The binder covered a surface of ubiquitin-conjugating enzyme E2 B formed by a β-strand, the loops beside it and one face of a neighbouring helix. It was a 64-residue minibinder with a helix and three strands, the third running along the target's strand.

Target sequence: MQLYLEGTPFEDGTFKLVIEFSEEYPNKPPTVRFLSKMFHPNVYADGSICLDILQNRWSPTYDVSSILTSIQSLLDEPNPNSPANSQAAQLYQENKREYEKRVSAIVEQSWNDS

Starting binder sequence: MSEEEIQRRIRRAAERTRRQEGLEVLDAELSALLFRSPEYVRVFIIYEVGNEVIAELIPIRLNQ

Here is the predicted structure of the unmutated complex.
């Protein structure tokens, strides 16, 4: 059981993702992209996600629930070793107040993307 | 709050999503067993639109 005593800047956001399965699933990972606009160190501008289990660490035993759980954890705990958005990564490490302001704007936008 | 009650609230949220969107919800599994706040937890609601699978990450309030 994990307990987080503090909220994260993404906590109030509503985000949509698309998951695309190829004919080779589950031998190859599905592709997963954010449809909602996003500002996060490990998410590319086109919504693609830099996450090892969707790439070289894929296992045919992973299911959609495990993939989505990993993505939720990534939102709360960015991986400094997989920067996909350099501006977000730099702010996360060097200016948390500005990072959180940028994420707050994204969260507010998420409410209008329904 | 018990895991069973959290699962029941997730199922209710998925049913509301299905009614509002007019779509078949494929899976309303709790993708996050993490309590980020005493007031809510975030979950994925999964459904299909055409040939695509959509996952909506939404907050569910725990104190209502």
């Amino acid at each position: 059981m994990q307990l987080y005593l503090e909220g994260t800047p993404f906590e109030d956001g509503t985000f949509k993702l698309v998951i695309e399965f190829s004919e080779e699933y589950p031998n190859k990972p599905p592709t997963v992209r954010f449809l909602s606009k996003m500002f996060h160190p490990n998410v590319y501008a086109d919504g693609s996600i830099c996450l090892d289990i969707l790439q070289n660490r894929w296992s045919p035993t992973y299911d959609v629930s495990s993939i989505l759980t990993s993505i939720q954890s990534l939102l709360d705990e960015p991986n400094p070793n997989s920067p996909a958005n350099s501006q977000a990564a730099q702010l996360y490490q060097e200016n948390k107040r500005e990072y959180e302001k940028r994420v707050s704007a994204i969260v507010e936008q998420s409410w209008n993307d329904s | 709050m018990s895991e069973e009650e959290i699962q029941r609230r997730i199922r209710r949220a998925a049913e509301r999503t299905r009614r509002q969107e007019g779509l078949e919800v494929l899976d309303a599994e709790l993708s996050a067993l993490l309590f980020r706040s005493p007031e809510y937890v975030r979950v994925f609601i999964i459904y299909e639109v055409g040939n695509e699978v959509i996952a909506e990450l939404i907050p569910i309030r725990l104190n209502q």

All structures and binding outcomes described here came from computation, and none from experiment. Each trial mutated the binder and was compared with the parent sequence, the best design up to that point.

## Trial 1

Mutating serine 31 to lysine, arginine 36 to histidine and arginine 42 to asparagine weakened predicted binding. Ser31 had only grazed the target's helix, but both arginines had formed salt bridges with target Asp76. The variant could not be placed reliably. Losing those charge pairs was a plausible cause, although no mutation was isolated.

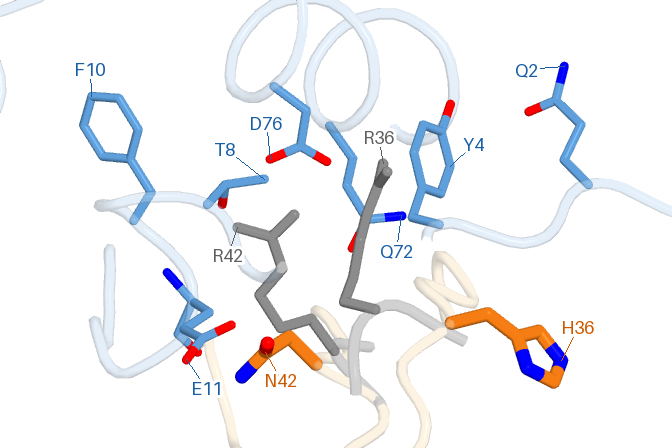
Arginine 36 to histidine and arginine 42 to asparagine, overlaid on the parent pose near target Tyr4, Gln72 and Asp76, with old side chains gray, new ones orange and target residues blue. Throughout, dashed lines are the polar contacts of just the one model drawn; the text follows the consensus of the predictions, so the two can differ.

## Trial 2

Alanine 55 to leucine scored below the parent. Ala55, in the third strand, had shared a backbone hydrogen bond with target Leu17 and rested against target Leu68. No dependable pose emerged, suggesting that leucine was too large for the space beside the paired strands.

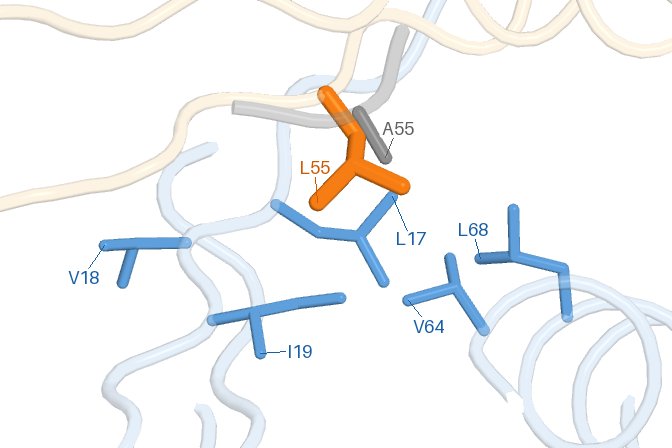
Alanine 55 to leucine, with target Leu17, Ile19 and Leu68.

## Trial 3

Glutamate 56 to glutamine left predicted binding essentially unchanged, and the parent was kept. Gln56 retained the contact with target Lys16 and added target Thr14, while binder Leu57 lost its packing against target Phe15. A negative charge appeared dispensable here.

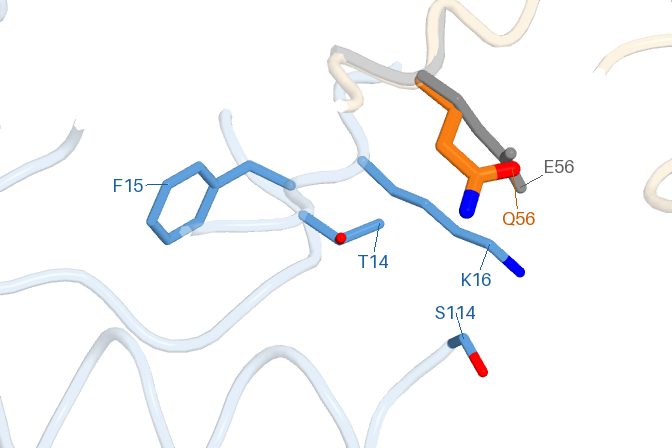
Glutamate 56 to glutamine, with target Thr14, Phe15 and Lys16.

## Trial 4

Leucine 30 to histidine, arginine 42 to tyrosine and valine 53 to phenylalanine together came out behind in the prediction. Leu30 had made no consistent contact, whereas Arg42 had engaged target Gln72 and Asp76, and Val53 had nestled against target Ile19 and Phe21. The variant's placement was uncertain; the lost charge or crowding by the new rings could have been responsible.

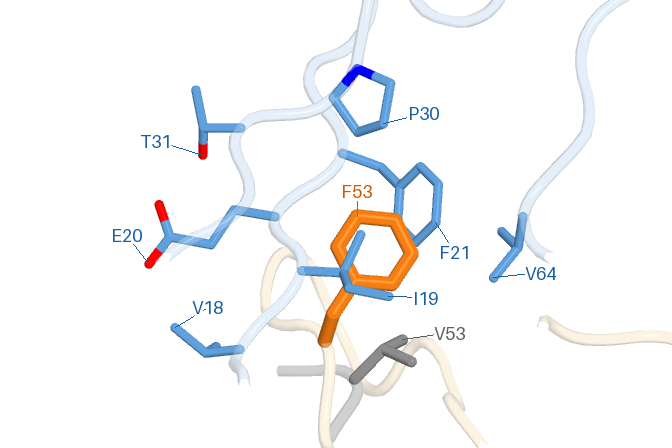
Valine 53 to phenylalanine, overlaid on the parent pose, with target Ile19, Phe21 and Val64.

## Trial 5

Glutamate 52 to glutamine scored level with the parent and was not retained. Glu52 had touched target Val18 while lying near the like-charged target Glu20. Gln52 hydrogen-bonded to that glutamate instead, and binder Phe35 reached target Gln72, yet this apparently better pairing brought no predicted benefit.

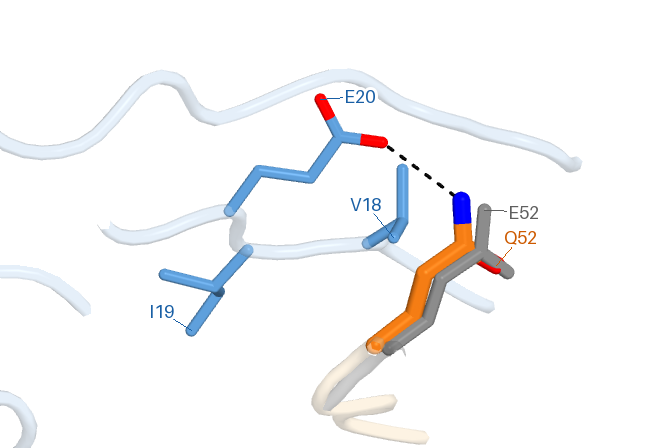
Glutamate 52 to glutamine, with target Val18 and Glu20.

## Trial 6

Leucine 34 to alanine, valine 41 to isoleucine and glutamate 48 to arginine made no appreciable difference to the prediction, so the parent stood. Position 34 remained marginal to the interface, and the other two made no lasting contact. The binder shifted, bringing its Leu33 and Phe44 against target Gln72. This may have been offset by Arg42 leaving target Gln72 and Asp76, and Phe44 leaving target Leu17.

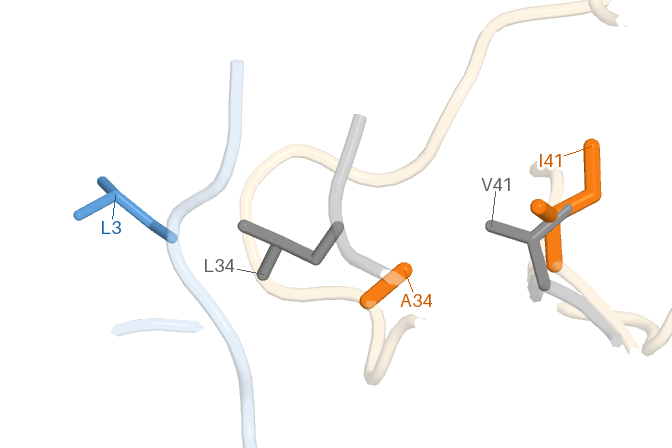
Leucine 34 to alanine and valine 41 to isoleucine, with the parent overlaid on the new pose, near target Leu3.

## Trial 7

Phenylalanine 44 to isoleucine produced a predicted loss. From the second strand, Phe44 had bridged target Leu17 and Leu68, linking the target's strand and helix. The variant found no convincing pose. Isoleucine, although hydrophobic, probably lacked the reach and flat surface to cover both leucines.

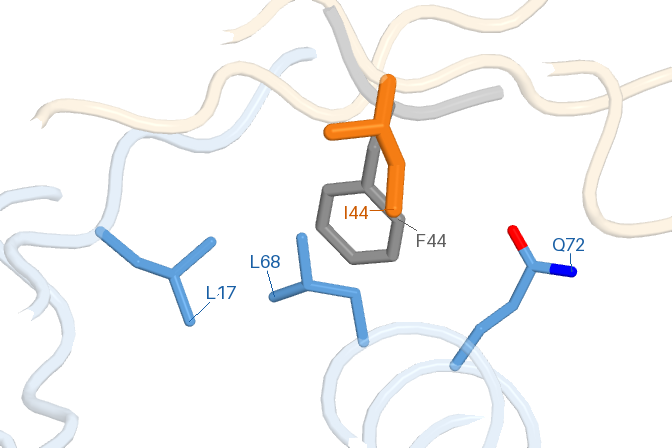
Phenylalanine 44 to isoleucine, with target Leu17, Leu68 and Gln72.

## Trial 8

Tyrosine 47 to isoleucine was expected to hurt binding. Tyr47, in the second strand, had merely brushed target Lys16, yet the variant could not be positioned with confidence. So slight a contact did not explain the result; the aromatic ring may have supported the binder's own fold.

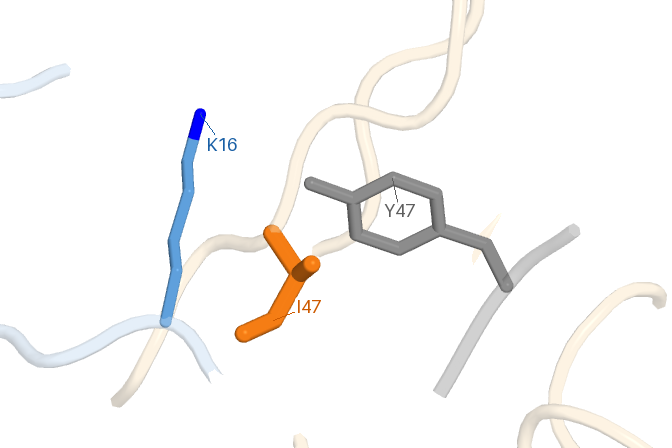
Tyrosine 47 to isoleucine, overlaid on the parent pose, with target Lys16.

## Trial 9

Glutamate 48 to arginine, this time alone, strengthened predicted binding, and the variant became the parent sequence. Neither side chain made a steady target contact. The binder moved, however, so that its first strand met the target's helix: binder Leu33 against Ser65 and Leu68, and binder Phe35 against Thr69. The effect of the charge reversal thus seemed indirect.

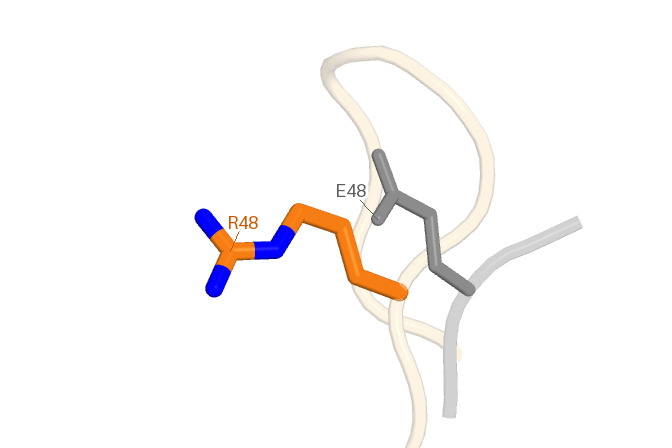
Glutamate 48 to arginine, with no target residue near enough to be drawn.

## Trial 10

Arginine 9 to glutamate scored below the new parent. This position in the binder's helix had no stable target contact with either residue. The pose shifted again, and the contacts just gained by binder Leu33 and Phe35 disappeared. Why a distant charge mattered was unclear.

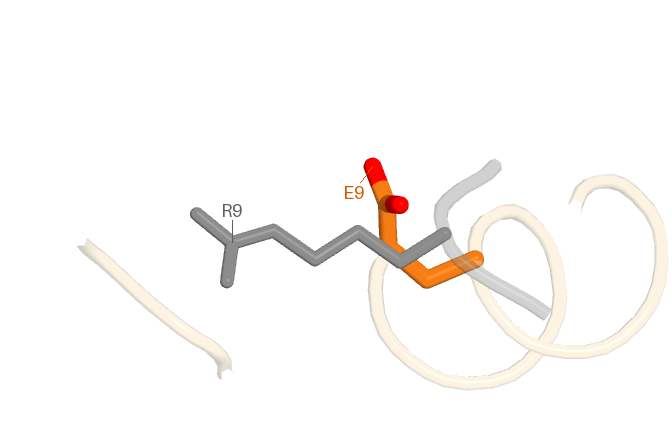
Arginine 9 to glutamate, with no target residue within drawing range.

## Trial 11

Arginine 42 to histidine, phenylalanine 44 to methionine and valine 53 to isoleucine caused a large predicted loss. The original residues had tied the binder to target Thr8, Gln72 and Asp76 (Arg42), Leu17 and Leu68 (Phe44), and Ile19 and Phe21 (Val53). No trustworthy complex was obtained, and the contributions of these three central positions could not be separated.

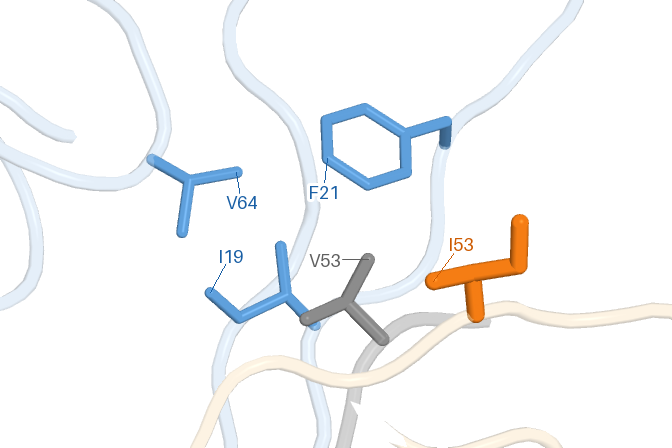
Valine 53 to isoleucine, overlaid on the parent pose, with target Ile19, Phe21 and Val64.

## Trial 12

With proline 38 to arginine, glutamate 56 to aspartate and arginine 61 to glutamate, predicted binding was much weaker. Pro38, in a loop, had touched target Tyr4, Glu56 had touched target Thr14, and Arg61 had formed a salt bridge with target Asp12. The variant's pose was unresolved. Placing a glutamate beside the acidic target loop may have been repulsive, and removing the proline may have loosened the binder's loop.

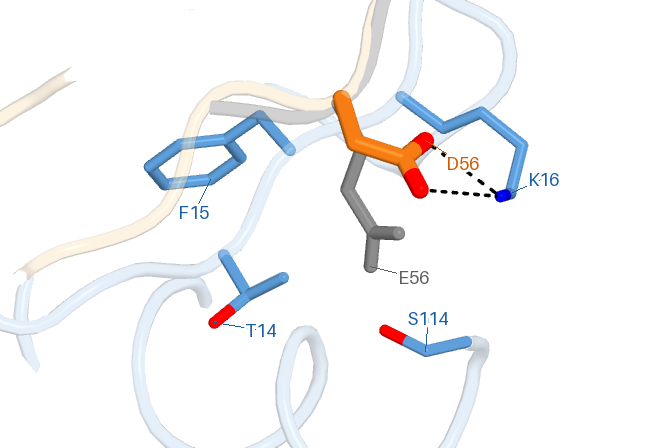
Glutamate 56 to aspartate, with target Thr14, Phe15 and Lys16.

## Trial 13

Glutamate 56 to aspartate, proline 59 to valine and arginine 61 to alanine scored about even with the parent, which was kept. Asp56 formed a salt bridge with target Lys16. Val59, whose backbone can donate a hydrogen bond as proline's cannot, bonded to the backbone of target Asp12 and Gly13. Ala61 touched target Glu11 but gave up the bridge to Asp12. These changes may have cancelled, and Asp56 seemed unlikely to explain the previous trial's loss alone.

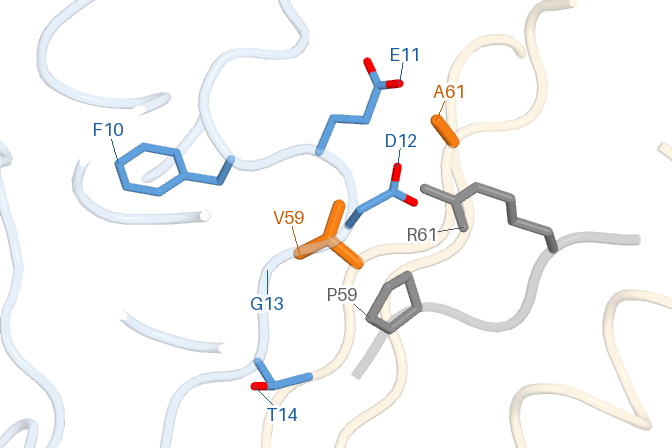
Proline 59 to valine and arginine 61 to alanine, with target Phe10, Glu11, Asp12 and Gly13.

## Trial 14

Threonine 17 to leucine, glutamate 39 to aspartate and tyrosine 47 to tryptophan gave a large predicted gain, and all three were carried forward. Unlike the threonine, binder Leu17 reached from the helix to target Lys16, whose long aliphatic stem suits a hydrophobic partner. Asp39 and Trp47 made no persistent target contact.

Binder Gln20 also gained a hydrogen bond to target Lys16, binder Ile46 met target Val64, and binder Arg48 met target Phe21. Meanwhile, binder Leu33 and Ala55 left target Leu68, and binder Ile54 left target Lys16. Recruiting the binder's helix was a plausible explanation, but no single mutation could be credited.

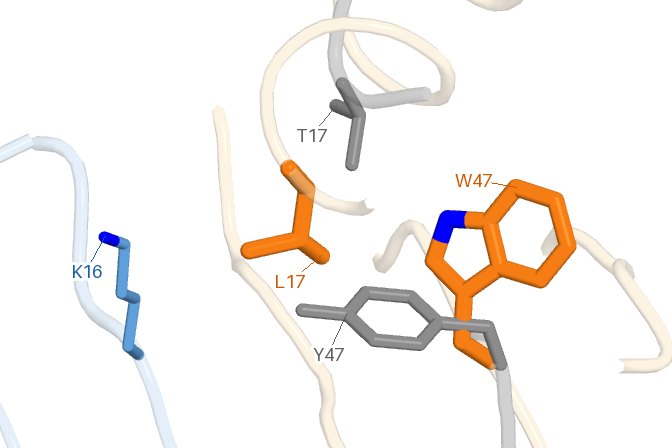
Threonine 17 to leucine and tyrosine 47 to tryptophan, with target Lys16.

## Trial 15

Glutamate 52 to arginine was neutral in the prediction and was not adopted. Arg52 still lay against target Val18 and Glu20, removing the like-charge pairing without forming a salt bridge, while binder Val53 lost target Phe21. As with glutamine, the charge here seemed to matter little.

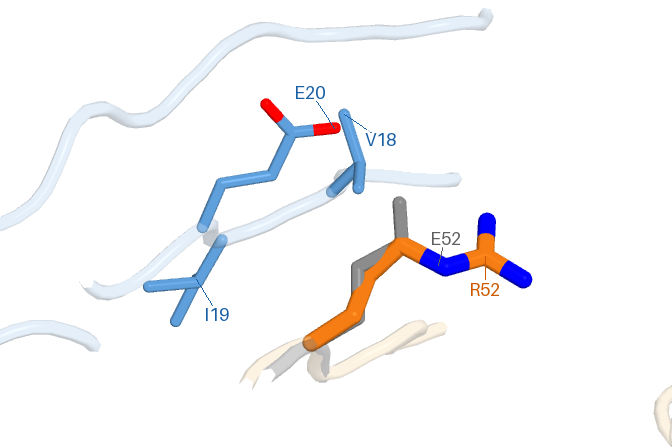
Glutamate 52 to arginine, with target Val18 and Glu20.

## Trial 16

Tyrosine 40 to histidine, phenylalanine 44 to histidine and glutamate 56 to glutamine came out far behind in the prediction. His40 lost the contact with target Glu11, and Gln56 moved from target Lys16 to Thr14. His44 kept target Leu68 and hydrogen-bonded to target Gln72, but no longer covered target Leu17. Because Gln56 had been tolerated earlier, the histidines were the likelier causes, particularly the polar ring at a hydrophobic site.

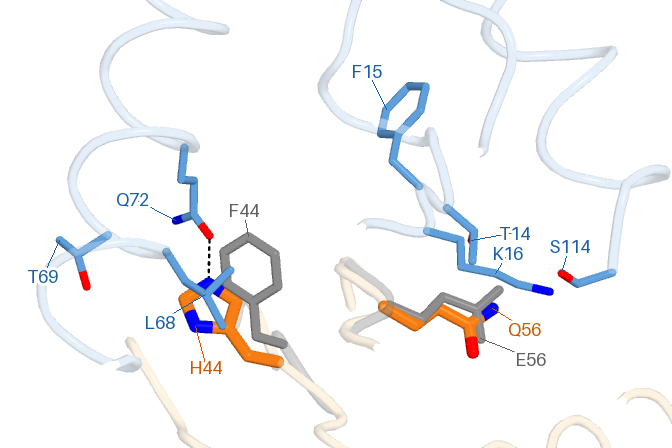
Phenylalanine 44 to histidine and glutamate 56 to glutamine, with target Thr14, Lys16, Leu68 and Gln72.

## Trial 17

Arginine 42 to phenylalanine scored far below the parent. Arg42 had hydrogen-bonded to target Gln72 and paired with target Asp76, neither of which a phenyl ring can do. The variant had no well-defined pose. This single mutation supported the inference that losing Arg42 had contributed to earlier predicted losses.

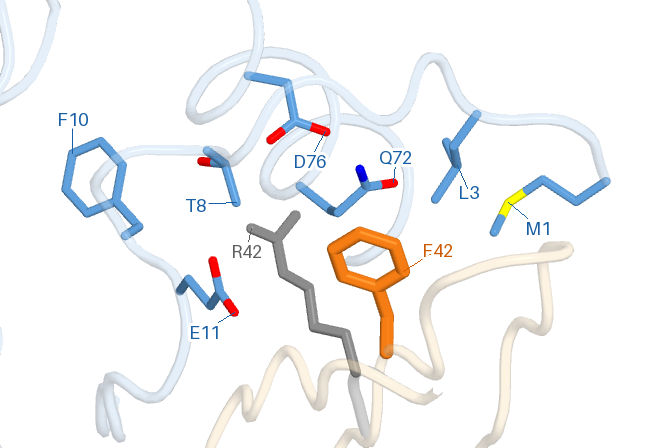
Arginine 42 to phenylalanine, with target Thr8, Gln72 and Asp76.

## Trial 18

Glutamate 56 to tryptophan was expected to hurt binding. Where the glutamate had touched target Lys16, Trp56 spread over target Thr14, Phe15, Lys16 and Ser114. However, binder Leu17 and Gln20 lost target Lys16, and binder Ile54 lost target Val18. The bulky ring apparently displaced more useful contacts than it supplied.

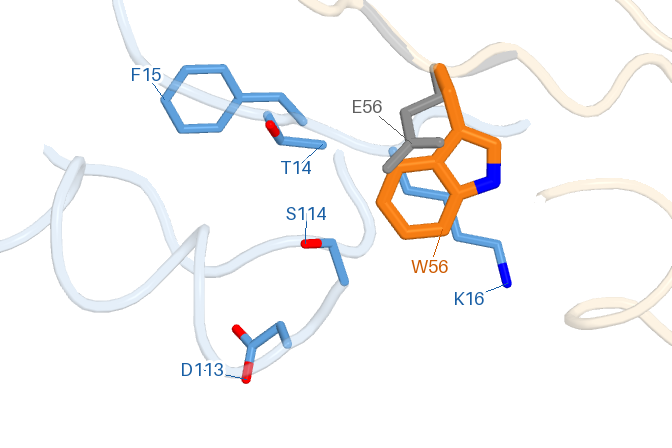
Glutamate 56 to tryptophan, with target Thr14, Phe15, Lys16 and Ser114.

## Final design and target preferences

The best design was that of trial 14, carrying threonine 17 to leucine, glutamate 39 to aspartate, tyrosine 47 to tryptophan and glutamate 48 to arginine. Its modelled interface was confident, and its predicted binding was much stronger than that of the starting binder.

Final binder sequence: MSEEEIQRRIRRAAERLRRQEGLEVLDAELSALLFRSPDYVRVFIIWRVGNEVIAELIPIRLNQ

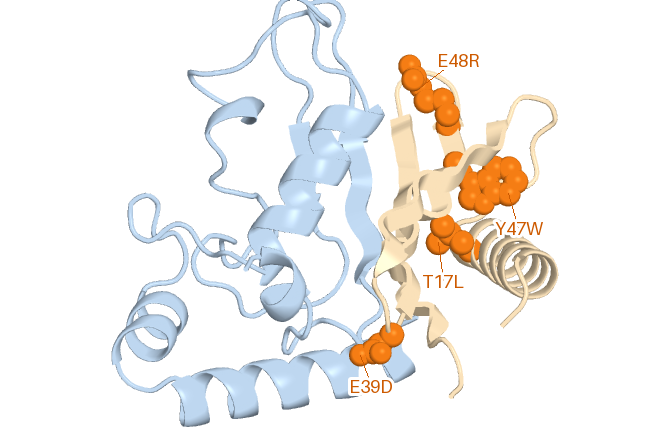
The final complex, with the target pale blue, the binder pale orange and side chains differing from the start shown as orange spheres.

The predictions favored a binder strand paired with the target's, through backbone bonds from binder Val53, Ala55 and Leu57 to target Ile19, Leu17 and Phe15. They favored a small residue at binder position 55, phenylalanine at 44 across target Leu17 and Leu68, and arginine at 42 facing target Gln72 and Asp76. Valine at 53 and an aromatic residue at 47 also appeared preferable, on less direct evidence. In the best model, binder Leu17, Gln20 and Glu21 surrounded target Lys16 with hydrophobic, hydrogen-bonding and acidic partners, while binder Leu33 and Phe35 covered the target's helix.

Binder position 52 tolerated either charge, and 56 accepted modest polar side chains. The predictions argued against added bulk at 55 or 56, smaller or polar replacements at 44, loss of the arginine at 42, and glutamate at 9 or 48, although those last two effects seemed indirect.